User: The target is a bacterial glutaredoxin-like protein: MKPIALFTLPNCKWCKEVIFYLKSKNLKYNLIDLSKNKQALIDCQKHCSGAPVLLIGNKWICGFDKNKINKELGIK

The starting binder is a nanobody, with both chains numbered sequentially: EVQLVESGGGVVQPGGSLRLSCAASGSIININLMAWYRQAPGKQRELVALIGSEGGTASADSVKGRFTISRVNAKDTVYLQMNSLRPEDTALYYCYMEENIGTGVREYWGQGTLVTVSS

The two are predicted to dock like this:
């Protein structure tokens, strides 16, 4: 199974929608709060302009991009 | 040992309303997320709605506009206000709370409260 890291910020509407989606598919993920992790924030900013951000295996996904998420997880 | 206790289930006519409540029997220090799940007869348990510690929410498309999840910030209590109920909402509703323990999460589940929507 590819590991899933989910990077979020407080008061992020789409972050809750991503969490809902992952939980609804019974997918496990590691939640990283960017407001409490400066290095993770720096790393995410290299790839994406805002939260949520996912790292699935080696693939960075910006925002709640369901098509890209499903592709990396093999969900049709 | 912390237990989640649901209340507020019952029998209601279509179009009616119910408010589910769930309280922890003790204190959960670092609650990350609270949620309601439901399981209808012959179906898998499904996530209905969730609320984060900051108050942000998400819910299933099938209940959007009808169900509202809320929490009391000073207490380990979560509510589900259910309006415009339909027969397809009939299910055992489970309270869920998630505690951040630094190295992972600890999950708490209630025993469930039955909601029956019938004419």
């Amino acid at each position: 199974m590819k590991p899933i890291a989910l990077f979020t910020l407080p008061n992020c509407k789409w972050c809750k929608e991503v969490i809902f989606y992952l939980k609804s598919k019974n997918l496990k993920y590691n939640l990283i709060d960017l407001s409490k992790n400066k290095q993770a924030l720096i790393d995410c900013q290299k790839h994406c302009s805002g939260a949520p951000v996912l790292l699935i295996g080696n693939k960075w996904i910006c925002g709640f991009d369901k098509n890209k998420i499903n592709k990396e997880l093999g969900i049709k | 040992e912390v237990q989640l206790v649901e209340s507020g289930g019952g029998v209601v006519q279509p179009g009616g309303s119910l408010r589910l409540s769930c309280a922890a029997s003790g204190s959960i220090i670092n609650i990350n997320l609270m949620a309601w799940y439901r399981q209808a007869p012959g179906k898998q348990r499904e996530l209905v709605a969730l609320i984060g510690s900051e108050g942000g929410t998400a819910s299933a498309d099938s209940v959007k506009g009808r169900f509202t999840i809320s929490r009391v910030n000073a207490k380990d209590t979560v509510y589900l206000q259910m309006n415009s109920l339909r027969p397809e909402d009939t299910a055992l509703y489970y309270c869920y709370m998630e505690e951040n323990i630094g190295t992972g999460v600890r999950e708490y589940w209630g025993q469930g409260t039955l909601v029956t929507v019938s004419s």

All structures and binding effects discussed here are computed predictions, not laboratory measurements.

The first mutant combines Leu33Thr in CDR1 with Leu50Arg and Ser59Arg in CDR2. Leu33 rests against target Lys23, Leu50 against target Ile19 and Phe20, and Ser59 grazes Phe20. Is it predicted to bind better than the start?

Advisor: No, it is predicted to bind far worse, and no reliable binding position emerges. Arginine may disrupt the hydrophobic contact with Ile19 and Phe20, but the three effects cannot be separated.

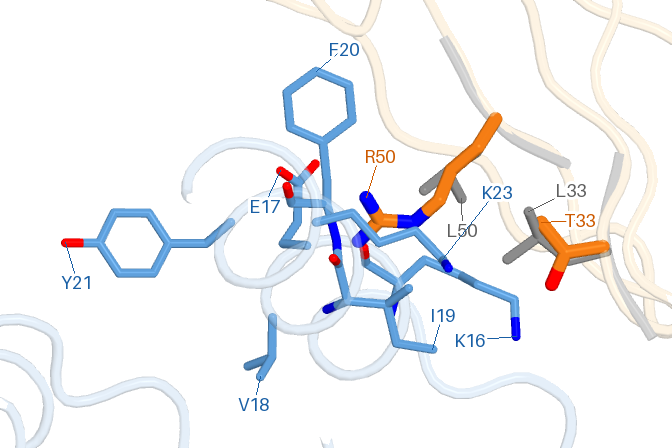
Leu50Arg and Leu33Thr are overlaid on the earlier pose, with old side chains gray, new ones orange and target residues, including Ile19, Phe20 and Lys23, blue. Each close-up shows one of several predicted models, with close polar atoms joined by dashes; only those that persist from model to model count as bonds in the text.

User: Glu54 in CDR2 forms a salt bridge with target Lys16. Is predicted binding stronger or weaker with Glu54Asp?

Advisor: Stronger, so this becomes the current lead. Asp54 keeps the bridge and adds a hydrogen bond to the backbone of target Asn11. The shorter acid seems to fit well enough to outweigh a lost salt bridge between binder Lys64 and target Glu17.

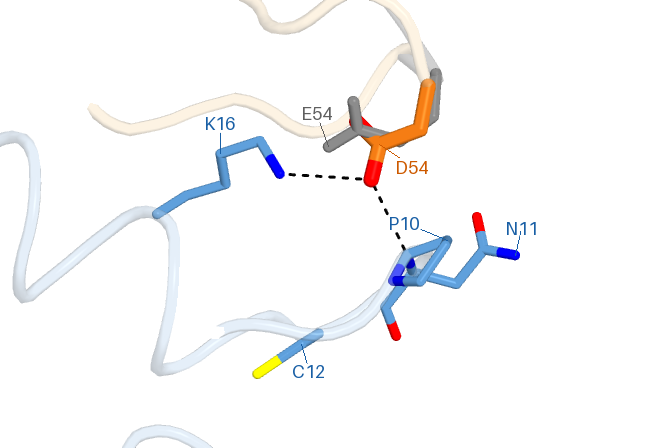
Glu54Asp is shown with target Asn11 and Lys16.

User: Does Asp54Phe, replacing that partner of target Asn11 and Lys16, damage the interface?

Advisor: Yes, binding likely suffers badly, and the nanobody cannot be placed with confidence. A bulky, uncharged ring can make neither the salt bridge nor the hydrogen bond, which probably explains the loss.

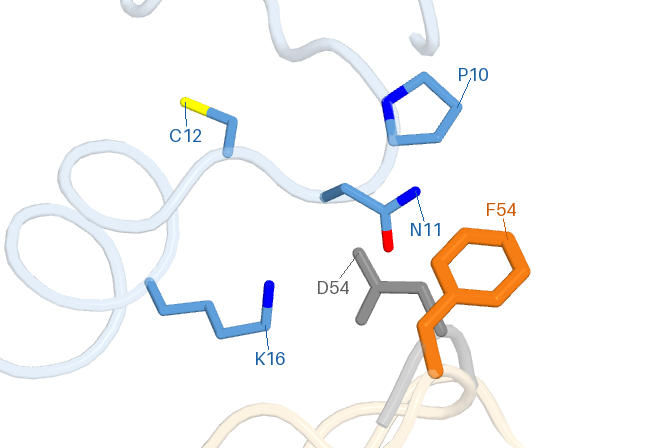
Asp54Phe appears beside target Asn11 and Lys16.

User: In the current lead, Leu50 lies against target Lys16, Ile19 and Phe20. How does Leu50Tyr alter the interaction?

Advisor: The predicted interaction is greatly diminished, with no convincing bound arrangement. Tyrosine is larger and has a polar tip, so it may not fit where leucine meets the target helix.

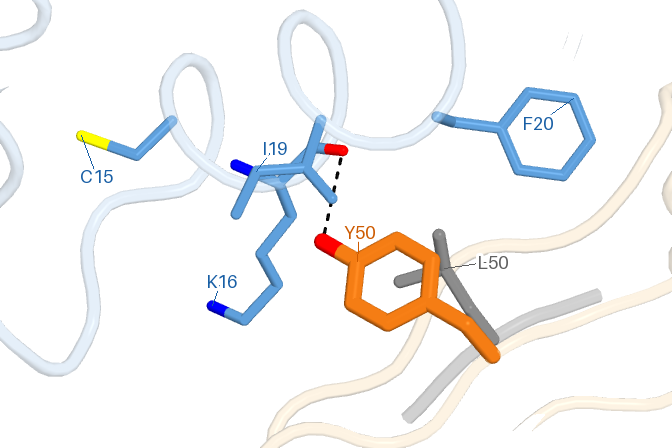
Leu50Tyr is shown with target Lys16, Ile19 and Phe20.

User: Asp54 bonds to target Asn11 and Lys16, while Gly56 and Ser59 only brush target Lys16 and Phe20, respectively. Do Asp54Val, Gly56Glu and Ser59Asp together make a better binder?

Advisor: No, a much poorer one is predicted. Val54 merely rests on Asn11, Glu56 takes over the Lys16 salt bridge, and Asp59 still brushes Phe20. Binder Leu33 loses contact with target Lys23, as does binder Ala58 with Lys16. Relocating the acid may shift the nanobody, though no single mutation can be blamed.

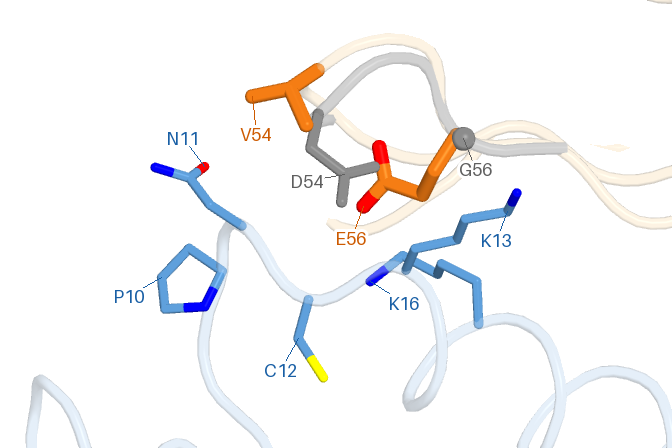
Asp54Val and Gly56Glu appear near target Asn11 and Lys16, with the old binder overlaid on the new pose.

User: Leu50 sits on target Lys16, Ile19 and Phe20, Gly56 skims Lys16, and Tyr96 in CDR3 skims target Lys23. With Leu50Val, Gly56Ala and Tyr96Trp, is binding stronger or weaker?

Advisor: Far weaker in the prediction, which finds no dependable placement. Valine may be too short to fill leucine's space, but either accompanying mutation could contribute.

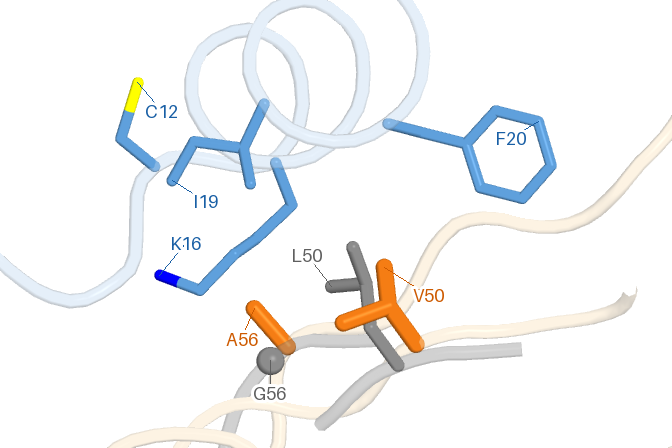
Leu50Val and Gly56Ala are shown with target Lys16, Ile19 and Phe20.

User: Ser59 makes only glancing contact with target Phe20. Does Ser59Val harm the interface?

Advisor: Yes, binding likely suffers. Valine touches Phe20 just as lightly, so the contacts do not explain the decline.

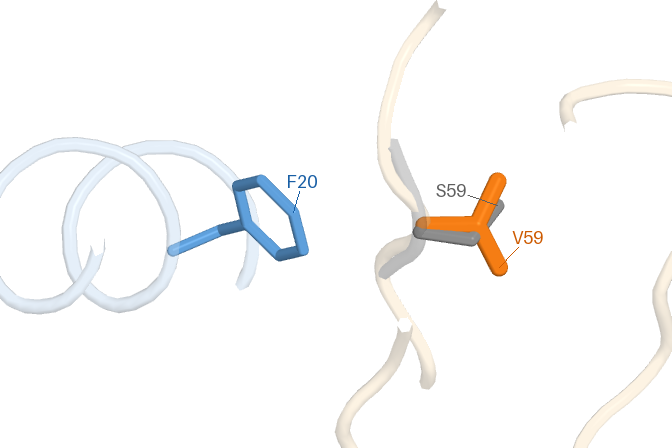
Ser59Val appears beside target Phe20.

User: Gly56 in CDR2 hardly reaches target Lys16. How does Gly56Val change the interaction?

Advisor: The modelled interaction is enhanced, and Val56 joins Asp54 in the current lead. It nestles against target Asn11, Lys13 and Lys16. Lysines have long hydrocarbon stems, so a compact nonpolar group plausibly fills space that glycine leaves empty.

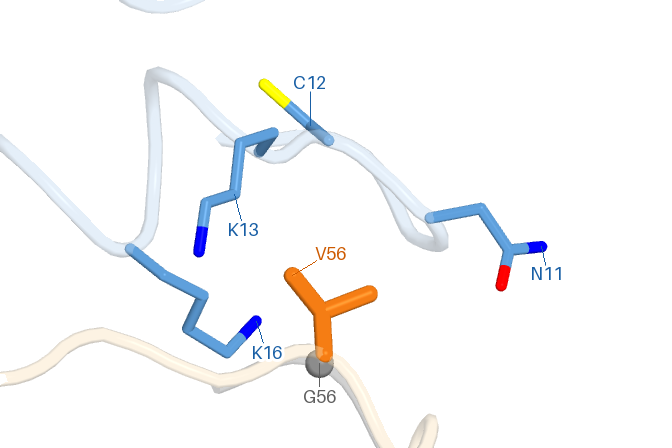
Gly56Val is shown with target Asn11, Lys13 and Lys16.

User: Leu33 contacts target Lys23, Leu50 contacts target Lys16, Ile19 and Phe20, and Ala58 in CDR2 contacts target Lys16, Glu17 and Phe20. Does a mutant with Leu33Arg, Leu50Lys and Ala58Tyr beat the current lead?

Advisor: No, it is expected to bind far more poorly, and its position on the target is uncertain. Added positive charges near target lysines and a large ring in alanine's place are both plausible causes.

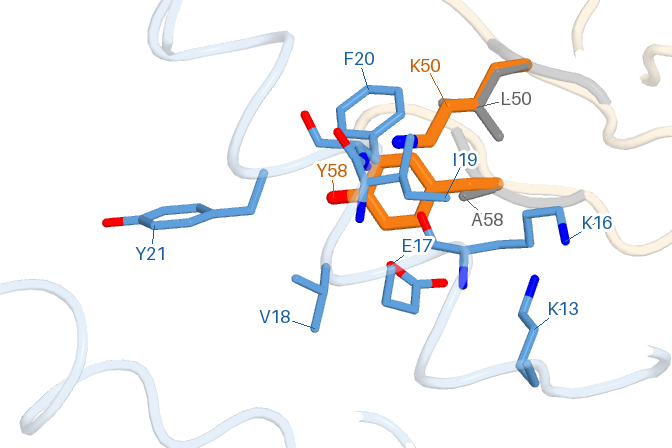
Ala58Tyr and Leu50Lys are overlaid on the earlier pose near target Lys16, Glu17, Ile19 and Phe20.

User: Gly104 in CDR3 has no consistent target contact. Is binding stronger or weaker with Gly104Arg?

Advisor: Neither; it is predicted to be about equal. Arginine finds no lasting partner either, and the current lead keeps glycine.

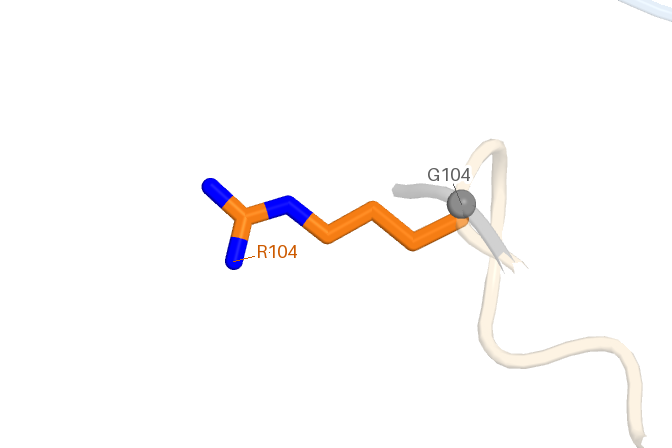
Gly104Arg is shown with no target residue close enough to draw.

User: Asn100 in CDR3 also lacks a stable contact. Does Asn100Tyr damage the interface?

Advisor: No, binding likely holds. The ring just grazes target Leu31, apparently too lightly to matter, and the current lead is unchanged.

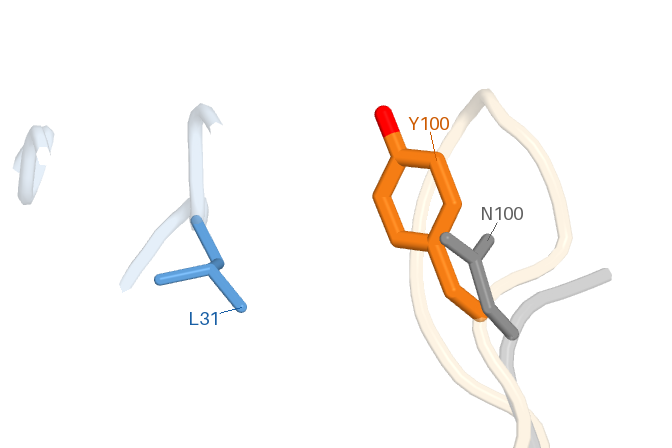
Asn100Tyr appears beside target Leu31.

User: Val56 fits against target Asn11, Lys13 and Lys16. What does Val56Arg do to the interaction?

Advisor: The computed interaction is sharply diminished. Arginine touches target Asn11, Cys12 and Lys13 and hydrogen-bonds to the Asn11 backbone, but the Lys16 contact goes, as does a backbone hydrogen bond between binder Thr57 and Lys13. A long, positive side chain among lysines may displace the loop, costing more than its new bond provides.

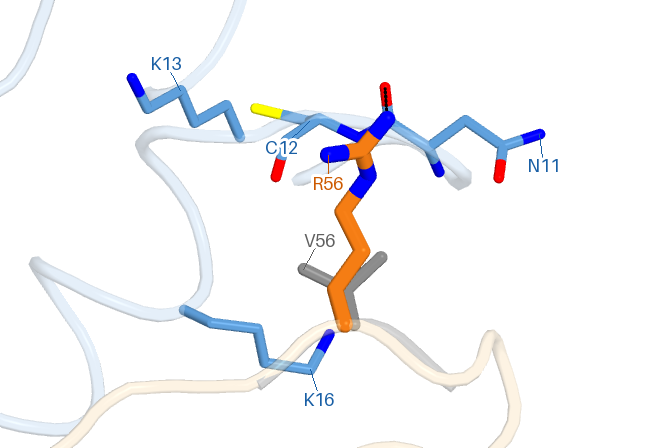
Val56Arg is shown with target Asn11, Cys12, Lys13 and Lys16.

User: Ser59 skims target Phe20, while Asn100 and Arg106 in CDR3 have no regular target partners. Do Ser59Asp, Asn100Tyr and Arg106Tyr give a better binder?

Advisor: Yes, it is predicted to be better, and all three enter the current lead. Tyr100 now settles against target Leu31, Asp59 still skims Phe20, and Tyr106 makes no lasting contact. The added packing may help, as may reduced positive charge against a lysine-rich target. Asn100Tyr alone is neutral, so the gain appears to need at least one companion.

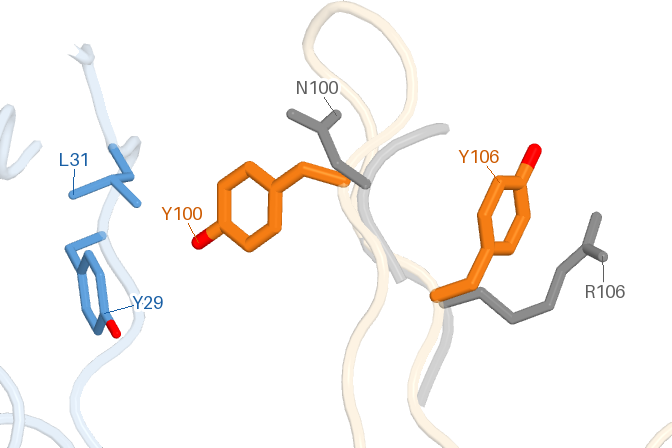
Asn100Tyr and Arg106Tyr are shown with target Tyr29 and Leu31.

User: Asp54 lies against target Asn11, bonds to its backbone and pairs with target Lys16. Is binding stronger or weaker with Asp54Leu?

Advisor: Weaker, by the prediction. Leucine contacts target Pro10 and Asn11, and binder Leu33 gains contact with Lys16, but this packing apparently cannot replace the two polar bonds.

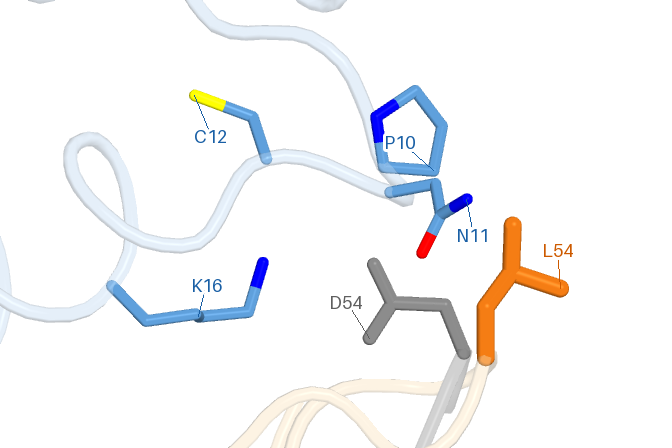
Asp54Leu appears with target Pro10, Asn11 and Lys16.

User: Ile29 in CDR1 has no persistent target contact. Does Ile29Tyr hurt the interface?

Advisor: No, binding likely stays level, presumably because tyrosine does not engage the target either. The current lead keeps isoleucine.

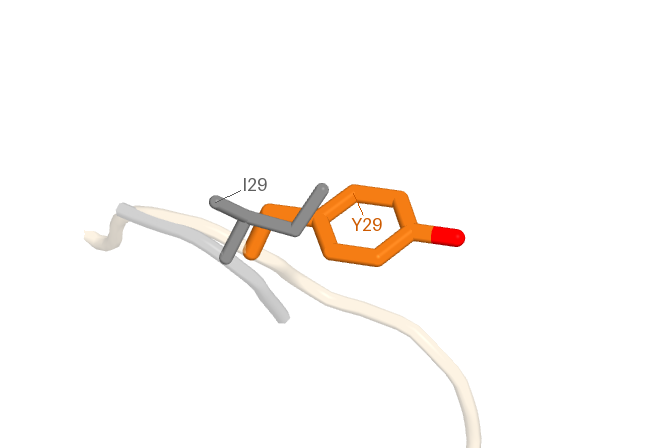
Ile29Tyr is shown with no target residue in drawing range.

User: Asp59 brushes target Phe20, while Ile29 and Gly104 lack steady partners. How do Ile29Tyr, Asp59Ser and Gly104Arg together alter the interaction?

Advisor: They leave the predicted interaction essentially unaltered and are not adopted. Ser59 brushes Phe20, and the other two remain unengaged. This suggests that Asp59 is not essential.

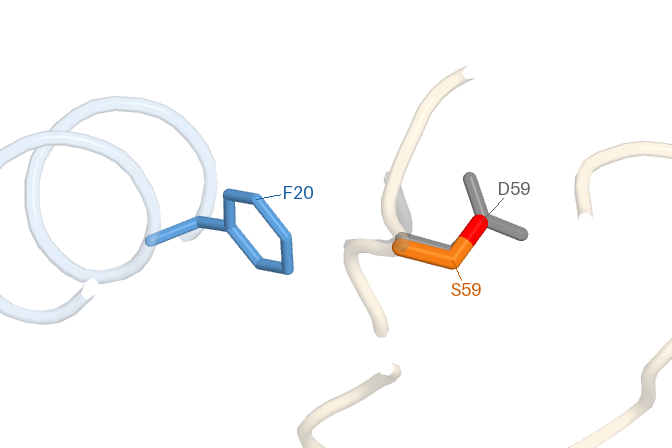
Asp59Ser appears beside target Phe20.

User: Gly104 still has no stable target contact. Does Gly104Arg alone improve on the current lead?

Advisor: No, their predicted binding is on par. Arginine again has no regular partner, and glycine stays.

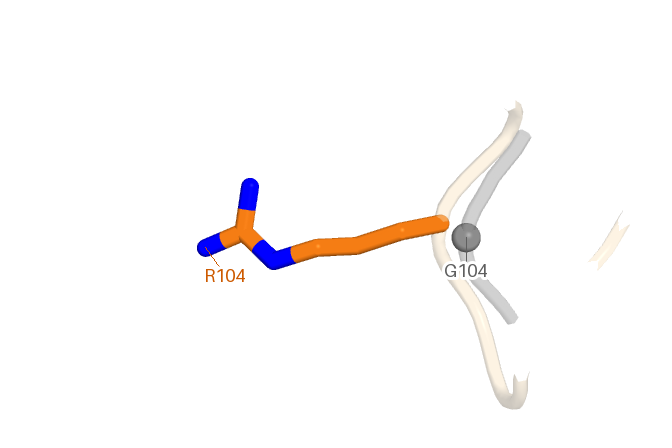
Gly104Arg is shown without any target residue near enough to include.

User: Leu33 in CDR1 leans on target Lys23. Is binding stronger or weaker with Leu33Asp?

Advisor: Neither; computed binding is about equal, so leucine stays. Asp33 forms a salt bridge with target Lys16 while binder Asp54 loses its own, and binder Leu50 picks up contact with Lys23. The exchanges seem to cancel out.

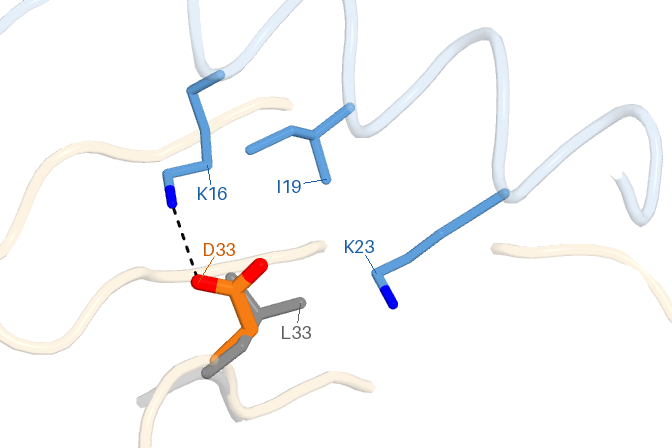
Leu33Asp is shown with target Lys16, Ile19 and Lys23.

User: Which design is best overall?

Advisor: The one carrying Glu54Asp, Gly56Val, Ser59Asp, Asn100Tyr and Arg106Tyr. Its interface is modelled with confidence, and it is predicted to bind far better than the start: EVQLVESGGGVVQPGGSLRLSCAASGSIININLMAWYRQAPGKQRELVALIGSDGVTADADSVKGRFTISRVNAKDTVYLQMNSLRPEDTALYYCYMEEYIGTGVYEYWGQGTLVTVSS

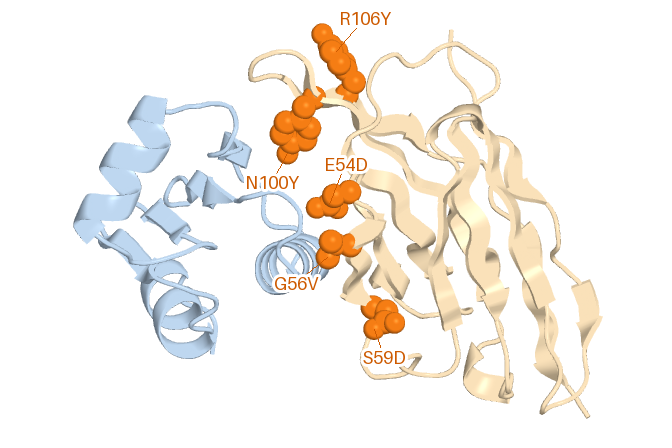
The final complex shows the target in pale blue and the binder in pale orange, with side chains that differ from the start as orange spheres.

User: What does this target want from a binder?

Advisor: The predictions favor an interface centered on CDR2. They prefer a short acid at 54 for target Lys16 and the Asn11 backbone, a compact nonpolar residue at 56, and Thr57's backbone hydrogen bond to target Lys13. Binder Leu50 and Ala58, with framework Leu47 and Ala60, cover the hydrophobic patch around target Phe20.

At the edges, target Lys23 meets binder Leu33, hydrogen-bonds to binder Tyr96 and forms a salt bridge with binder Glu98. Binder Glu107 pairs with target Lys28, and binder Tyr100 rests on target Leu31. Most of these contacts are not tested individually.

The predictions disfavor hydrophobic residues at 54, arginine at 56 and valine at 59. Every mutant replacing Leu50 fares far worse, though only tyrosine is tried alone. Position 33 tolerates aspartate, while the changes at 29 and 104 offer no predicted gain.